# A nanobody against a YbgC/FadM thioesterase, substitution by substitution

A leucine on one of the target's helices sits at the middle of this site, with two phenylalanines nearby and a glutamate and an arginine alongside. The target is a YbgC/FadM family acyl-CoA thioesterase from Pseudomonadota, possibly a single domain of the protein, and the binder is a nanobody. All structures and binding effects described here come from prediction, with none measured at the bench.

Target sequence: MPIRVYYEDTDLSGVVYHANYLRFMERARTEFFRLAGVTKMADLESEEPTAWAIREVRASYLKPARVDDTLTVKTTLVAISGARIEAVQKIYAGDNLLMEGWIQACIITLKGQPRRLPQSLRDLLTPFLVETDT

Starting nanobody: QVQLQESGGGLVQPGGSLRLSCAASGDISSIDSMGWYRQSPGKQRELVATISSDNYILHVYSVKGRFTISRENAKNAWYLQMNSLKPEDTGVYYCHASDYSGGESWGQGTQVTVSS

In silico complex, binder last:
Amino acid sequence: MPIRVYYEDTDLSGVVYHANYLRFMERARTEFFRLAGVTKMADLESEEPTAWAIREVRASYLKPARVDDTLTVKTTLVAISGARIEAVQKIYAGDNLLMEGWIQACIITLKGQPRRLPQSLRDLLTPFLVETDT
Amino acid sequence: QVQLQESGGGLVQPGGSLRLSCAASGDISSIDSMGWYRQSPGKQRELVATISSDNYILHVYSVKGRFTISRENAKNAWYLQMNSLKPEDTGVYYCHASDYSGGESWGQGTQVTVSS
């Protein structure tokens, strides 16, 4: 996922404010789902409305990004369970790793109750799941 | 309405390479993303790779590192470079376009056969 850093993404230090990396990660996940064929980011029209929620984020900020940097967010699906997905997301400037994250996401009702991942959603995402021992 | 025409299929030995091409015509400016799908006999059509108008590229894991989707804007053409082909890659390959309103267009398909 290509991303350009703008002045609005930076703080007085001249580098990207750390929370904005999480926003870049979110944009990359949204585009990943759209290209994988996920037509709804939230199921607000059903009898029981649901939406995605991030349950956990782990982030390591390794090197700064600056205005005019062109970043690449690489998203890798590493696990799909009945209720959750896990992804590793890495942010590069060229060949330089700037930030590494792990996320765990789930589906919740609008009242915050967890729900299982629909089979249709798992079928769309499973082809992108890495085939590793871990 | 977008019209899609695939070419470049054929018979190839395992480990060989092919390059599929998809030429688009019609309302090309409405295209949001392009993709390649494949269908083996007796199976459902499955996604292989996609590319967005912003050059976000996805490959399914089974072809990652072997197949590369790309585009050539000057020719309104999309490509699937297929390397290290395996017999399980055999099938009909379809070019697919999605527009910004969720409309879809499909090509007629091109046969790829990988056998010794």

Numbering is sequential along each chain and follows no antibody scheme. That central leucine is target Leu35, and the binder's CDR2 lies against it through Ser52, Tyr56 and Leu58. In CDR1, Asp32 forms a salt bridge with target Arg34. Framework residues Leu47, Val60 and Tyr61 cover the target's stretch from Pro127 to Glu131.

Each round alters the parent sequence, meaning the best design so far, and is judged against it.

## Round 1: p.Leu58Ile

The p.Leu58Ile substitution sharply reduces predicted affinity. In the parent, CDR2 Leu58 rests against target Phe32, Leu35 and Phe128, whereas the variant cannot be placed reliably. Isoleucine is just as hydrophobic but branches at the beta carbon, so shape is the likely problem.

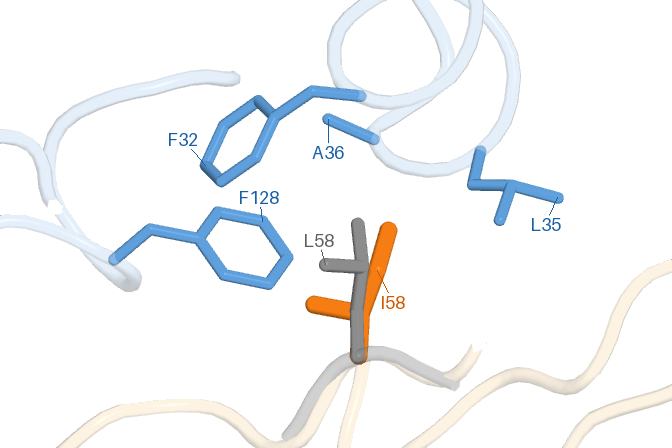
p.Leu58Ile overlaid on the parent's pose near target Phe32, Leu35 and Phe128, with the old side chain gray, the new one orange and target residues blue. These views use one predicted model apiece and draw its polar contacts as dashes; only those that persist from model to model count as bonds in the text.

## Round 2: p.Tyr56Glu

p.Tyr56Glu may make the binder far less potent than the parent sequence. Tyr56, also in CDR2, lies against target Met1, Glu31, Phe32 and Leu35. Glutamate yields no dependable complex, plausibly because it gives up the ring and brings negative charge near target Glu31.

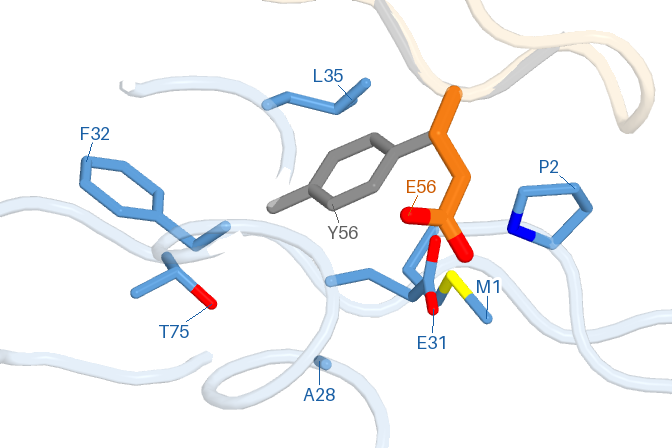
p.Tyr56Glu overlaid on the parent's pose beside target Met1, Glu31, Phe32 and Leu35.

## Round 3: p.Tyr56Phe

For p.Tyr56Phe, the computed effect on binding is unfavorable, though milder than with glutamate. The ring that meets target Phe32 and Leu35 survives, yet the binding mode becomes uncertain. Only the hydroxyl is missing, which suggests it contributes, although the parent shows no hydrogen bond from it to the target.

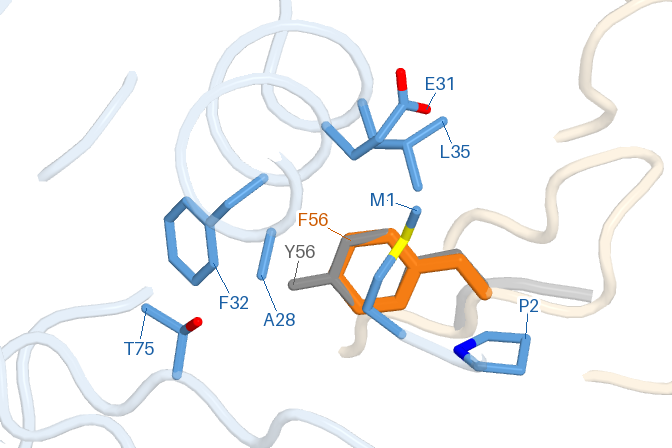
p.Tyr56Phe among target Met1, Ala28, Glu31, Phe32 and Leu35.

## Round 4: p.Ser33Tyr + p.Tyr56Arg

With p.Ser33Tyr + p.Tyr56Arg, the design is predicted to be a much poorer binder. Ser33 in CDR1 only grazes target Leu35, while Tyr56 has broad contact. Arginine could in principle pair with target Glu31, but no trustworthy arrangement emerges. Losing Tyr56 could account for this, leaving the effect of Tyr33 unresolved.

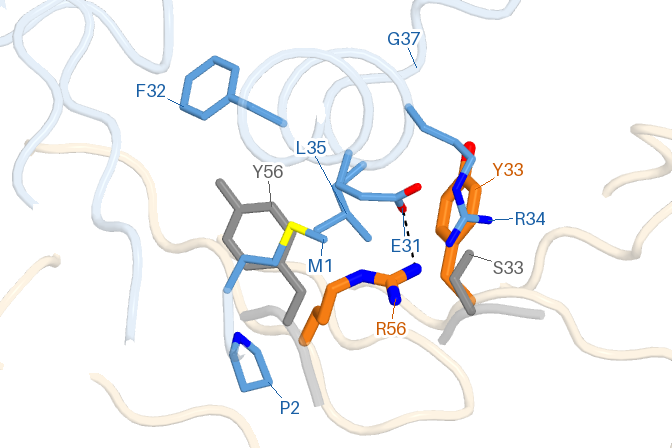
p.Ser33Tyr + p.Tyr56Arg near target Glu31, Phe32, Arg34 and Leu35.

## Round 5: p.Tyr56Trp

The p.Tyr56Trp substitution greatly lowers modelled affinity, and the docking becomes unreliable. Aromatic character alone is apparently insufficient. The indole lacks tyrosine's hydroxyl and may be too wide for the space by target Met1, Phe32 and Leu35.

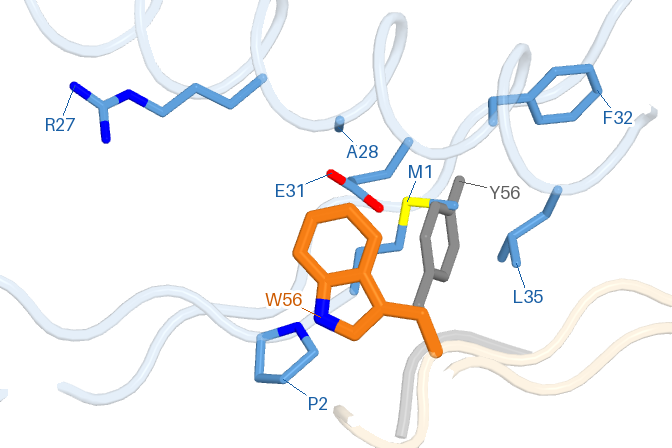
p.Tyr56Trp beside target Met1, Glu31, Phe32 and Leu35.

## Round 6: p.Leu58Thr

p.Leu58Thr is expected to leave the binder much less potent. Leucine's contacts with target Phe32, Leu35 and Phe128 give way to an ill-defined interface. Threonine is beta-branched like isoleucine, and its short, polar side chain seems a poor match for this greasy patch.

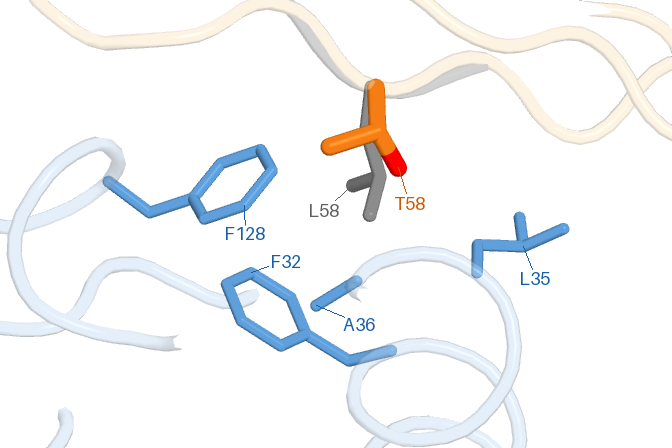
p.Leu58Thr overlaid on the parent's pose, facing target Phe32, Leu35 and Phe128.

## Round 7: p.Ser52Tyr + p.Tyr56Glu

The predicted effect of p.Ser52Tyr + p.Tyr56Glu is strongly unfavorable. Both parent residues touch target Leu35, and the variant finds no convincing position. A ring at 52 might crowd that leucine, but Glu56 is already very damaging alone, so we learn little about Tyr52.

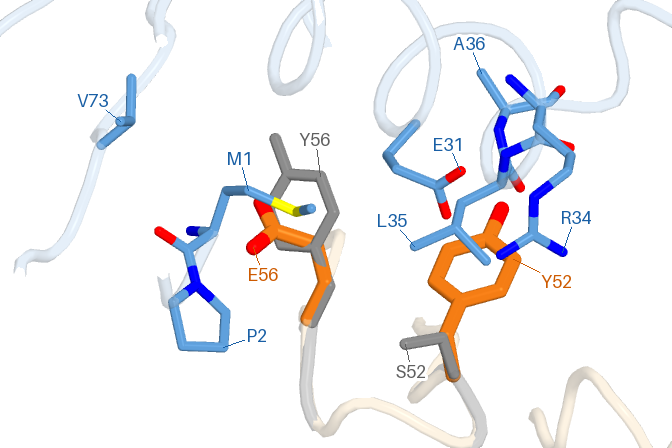
p.Ser52Tyr + p.Tyr56Glu overlaid on the parent's pose near target Met1, Glu31, Arg34 and Leu35.

## Round 8: p.Asp32Lys + p.Tyr56Ser

p.Asp32Lys + p.Tyr56Ser gives what is predicted to be a far weaker binder, with its placement in doubt. Lysine puts positive charge where Asp32 pairs with target Arg34, and serine removes the ring lying against target Phe32 and Leu35. Either change could be responsible.

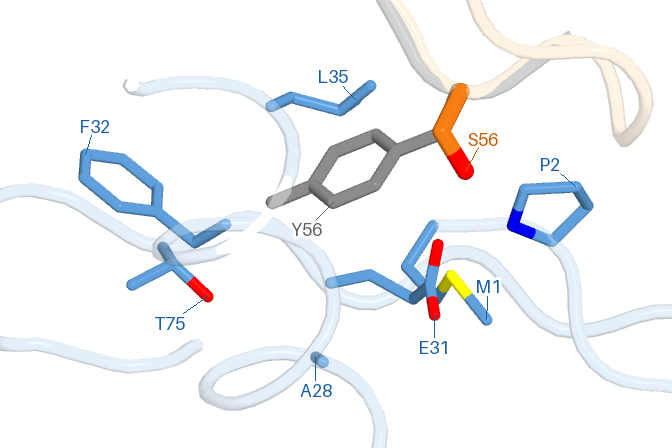
The p.Tyr56Ser part of the pair, overlaid on the parent's pose by target Met1, Glu31, Phe32 and Leu35.

## Round 9: p.Asp54Tyr

The p.Asp54Tyr substitution enhances predicted affinity. Asp54 in CDR2 merely brushes target Pro2, whereas tyrosine lies against target Met1, Pro2 and Glu31 and hydrogen-bonds to Glu31. The gain probably comes from covering more surface and offering that glutamate a donor in place of another acid. This variant becomes the parent sequence.

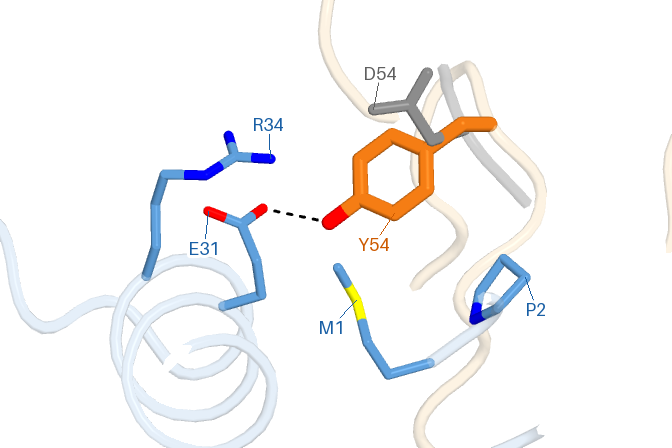
p.Asp54Tyr with target Met1, Pro2, Glu31 and Arg34.

## Round 10: p.Tyr54Arg + p.Tyr56Ser

p.Tyr54Arg + p.Tyr56Ser may render the binder far less potent than its new parent. Both rings that contact target Met1 and Glu31 disappear, and the complex is no longer well defined. Any attraction between Arg54 and target Glu31 seems unable to compensate, though the two changes cannot be separated.

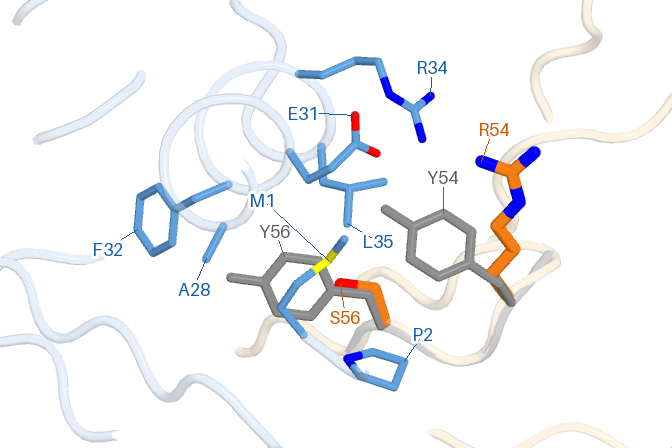
p.Tyr54Arg + p.Tyr56Ser overlaid on the parent's pose near target Met1, Pro2, Glu31 and Leu35.

## Round 11: p.Leu58Val

For p.Leu58Val, the modelled effect on binding is heavily unfavorable, with no credible docking. Valine is nonpolar but shorter than leucine. Like isoleucine and threonine it branches next to the backbone, suggesting that leucine's more distant fork is what fits target Phe32, Leu35 and Phe128.

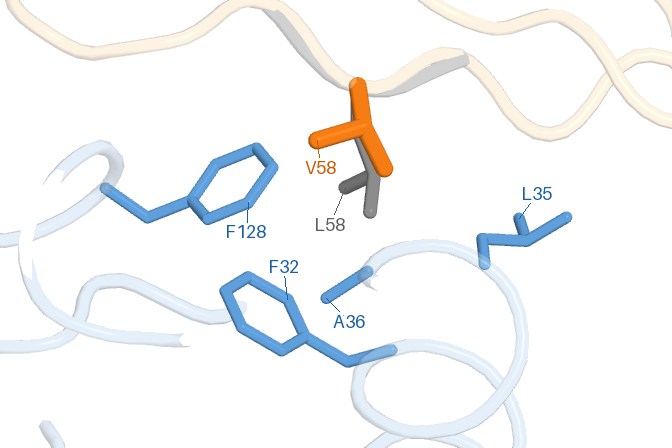
p.Leu58Val overlaid on the parent's pose opposite target Phe32, Leu35 and Phe128.

## Round 12: p.Thr50Ile

With p.Thr50Ile, the design is predicted to be a better binder than the parent sequence. This CDR2 position touches target Leu35 both before and after, so no new partner explains the gain. Presumably an all-hydrocarbon side chain suits the leucine better than one bearing a hydroxyl. Ile50 is carried forward with Tyr54.

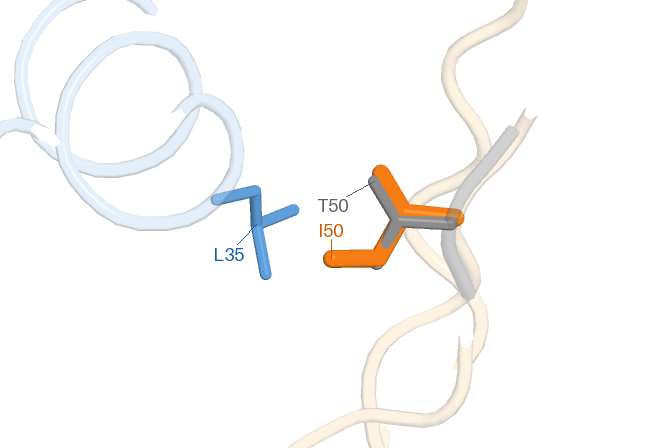
p.Thr50Ile next to target Leu35.

## Round 13: p.Tyr54Phe + p.Tyr56Val

The p.Tyr54Phe + p.Tyr56Val pair cuts computed affinity steeply and leaves the binding mode unsettled. Phenylalanine has no hydroxyl to offer target Glu31, and valine cannot span the surface Tyr56 covers. Given the earlier results at 56, valine alone might explain the loss.

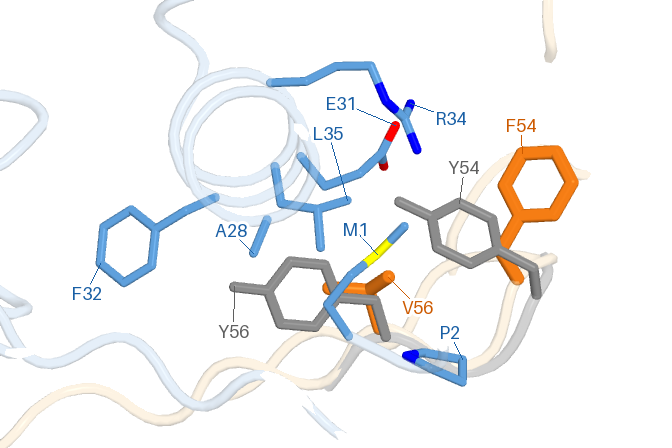
p.Tyr54Phe + p.Tyr56Val near target Met1, Pro2, Glu31, Phe32 and Leu35.

## Round 14: p.Asp32Ala + p.Ser52Leu

p.Asp32Ala + p.Ser52Leu is expected to make the binder much less potent. Alanine cannot keep the salt bridge to target Arg34, and leucine may be too bulky where serine already touches target Leu35. With no reliable structure of the variant, neither explanation can be singled out.

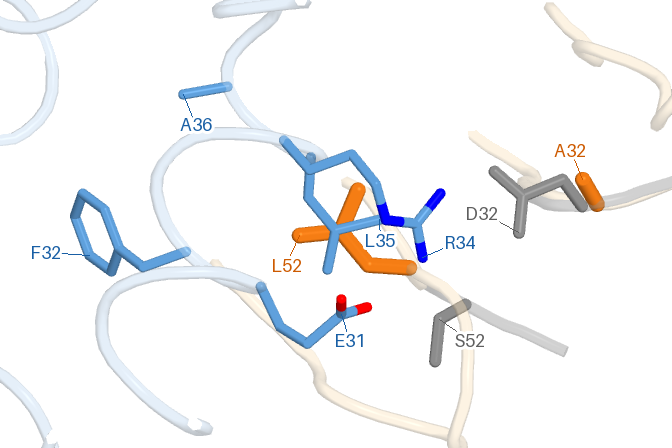
p.Asp32Ala + p.Ser52Leu overlaid on the parent's pose by target Arg34 and Leu35.

## Round 15: p.Ser33Tyr + p.Ser98Lys

The predicted effect of p.Ser33Tyr + p.Ser98Lys is favorable for binding. Tyr33 settles against target Leu35, which serine hardly reaches, and the unchanged Tyr56 gains a hydrogen bond to the backbone of target Ala28. Position 98 in CDR3 has no persistent target contact as either residue. The contacts point toward Tyr33, but neither substitution is tested alone, and both are kept.

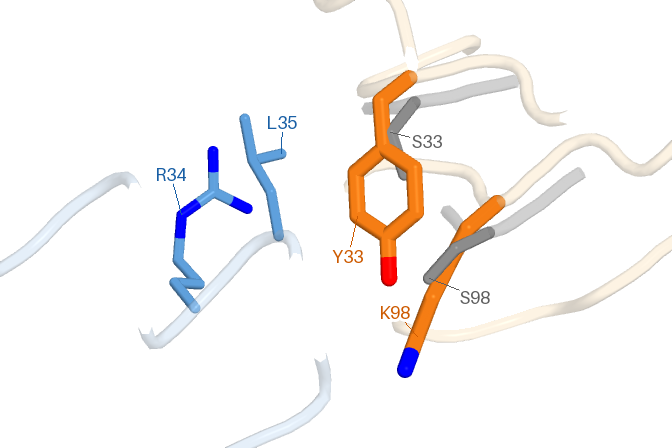
p.Ser33Tyr + p.Ser98Lys, shown with target Arg34 and Leu35.

## The final design

The best design overall carries p.Ser33Tyr + p.Thr50Ile + p.Asp54Tyr + p.Ser98Lys. It is predicted to bind far better than the starting nanobody, and its interface is modelled with confidence.

Final nanobody: QVQLQESGGGLVQPGGSLRLSCAASGDISSIDYMGWYRQSPGKQRELVAIISSYNYILHVYSVKGRFTISRENAKNAWYLQMNSLKPEDTGVYYCHAKDYSGGESWGQGTQVTVSS

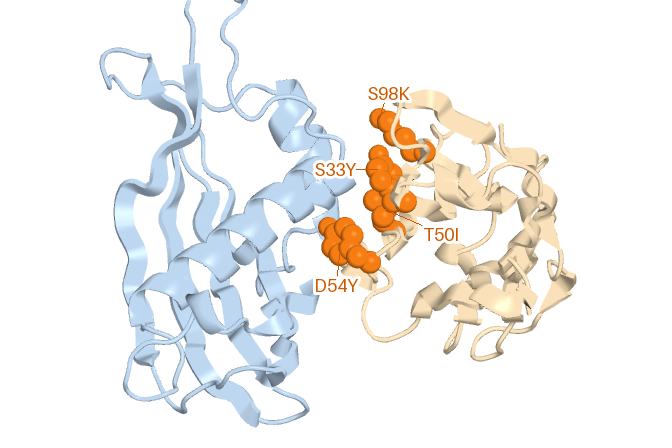
The final complex, with the target pale blue, the binder pale orange and the side chains that differ from the start as orange spheres.

## What this target wants from a binder

The predictions favor keeping binder Tyr56 and Leu58 on the hydrophobic surface around target Phe32 and Leu35. Every design that replaces either fares worse. Position 56 appears to need both tyrosine's ring and its hydroxyl, and position 58 the particular shape of leucine.

Around that core, they favor nonpolar isoleucine at binder position 50, against target Leu35, and tyrosine at 54, where it covers the target's N-terminus and hydrogen-bonds to its Glu31. Tyr33 adds contact with target Leu35, although its benefit is seen only together with Lys98.

Binder Asp32, paired with target Arg34, and the small Ser52 are sensible to retain, with the caveat that they change only in double substitutions. Framework Leu47 and Val60 cover target Phe128, and Tyr61 makes a backbone hydrogen bond with target Pro127, but none of these is varied.

The changes to avoid, on these predictions, are beta-branched residues at 58 and any replacement at 56, even another aromatic.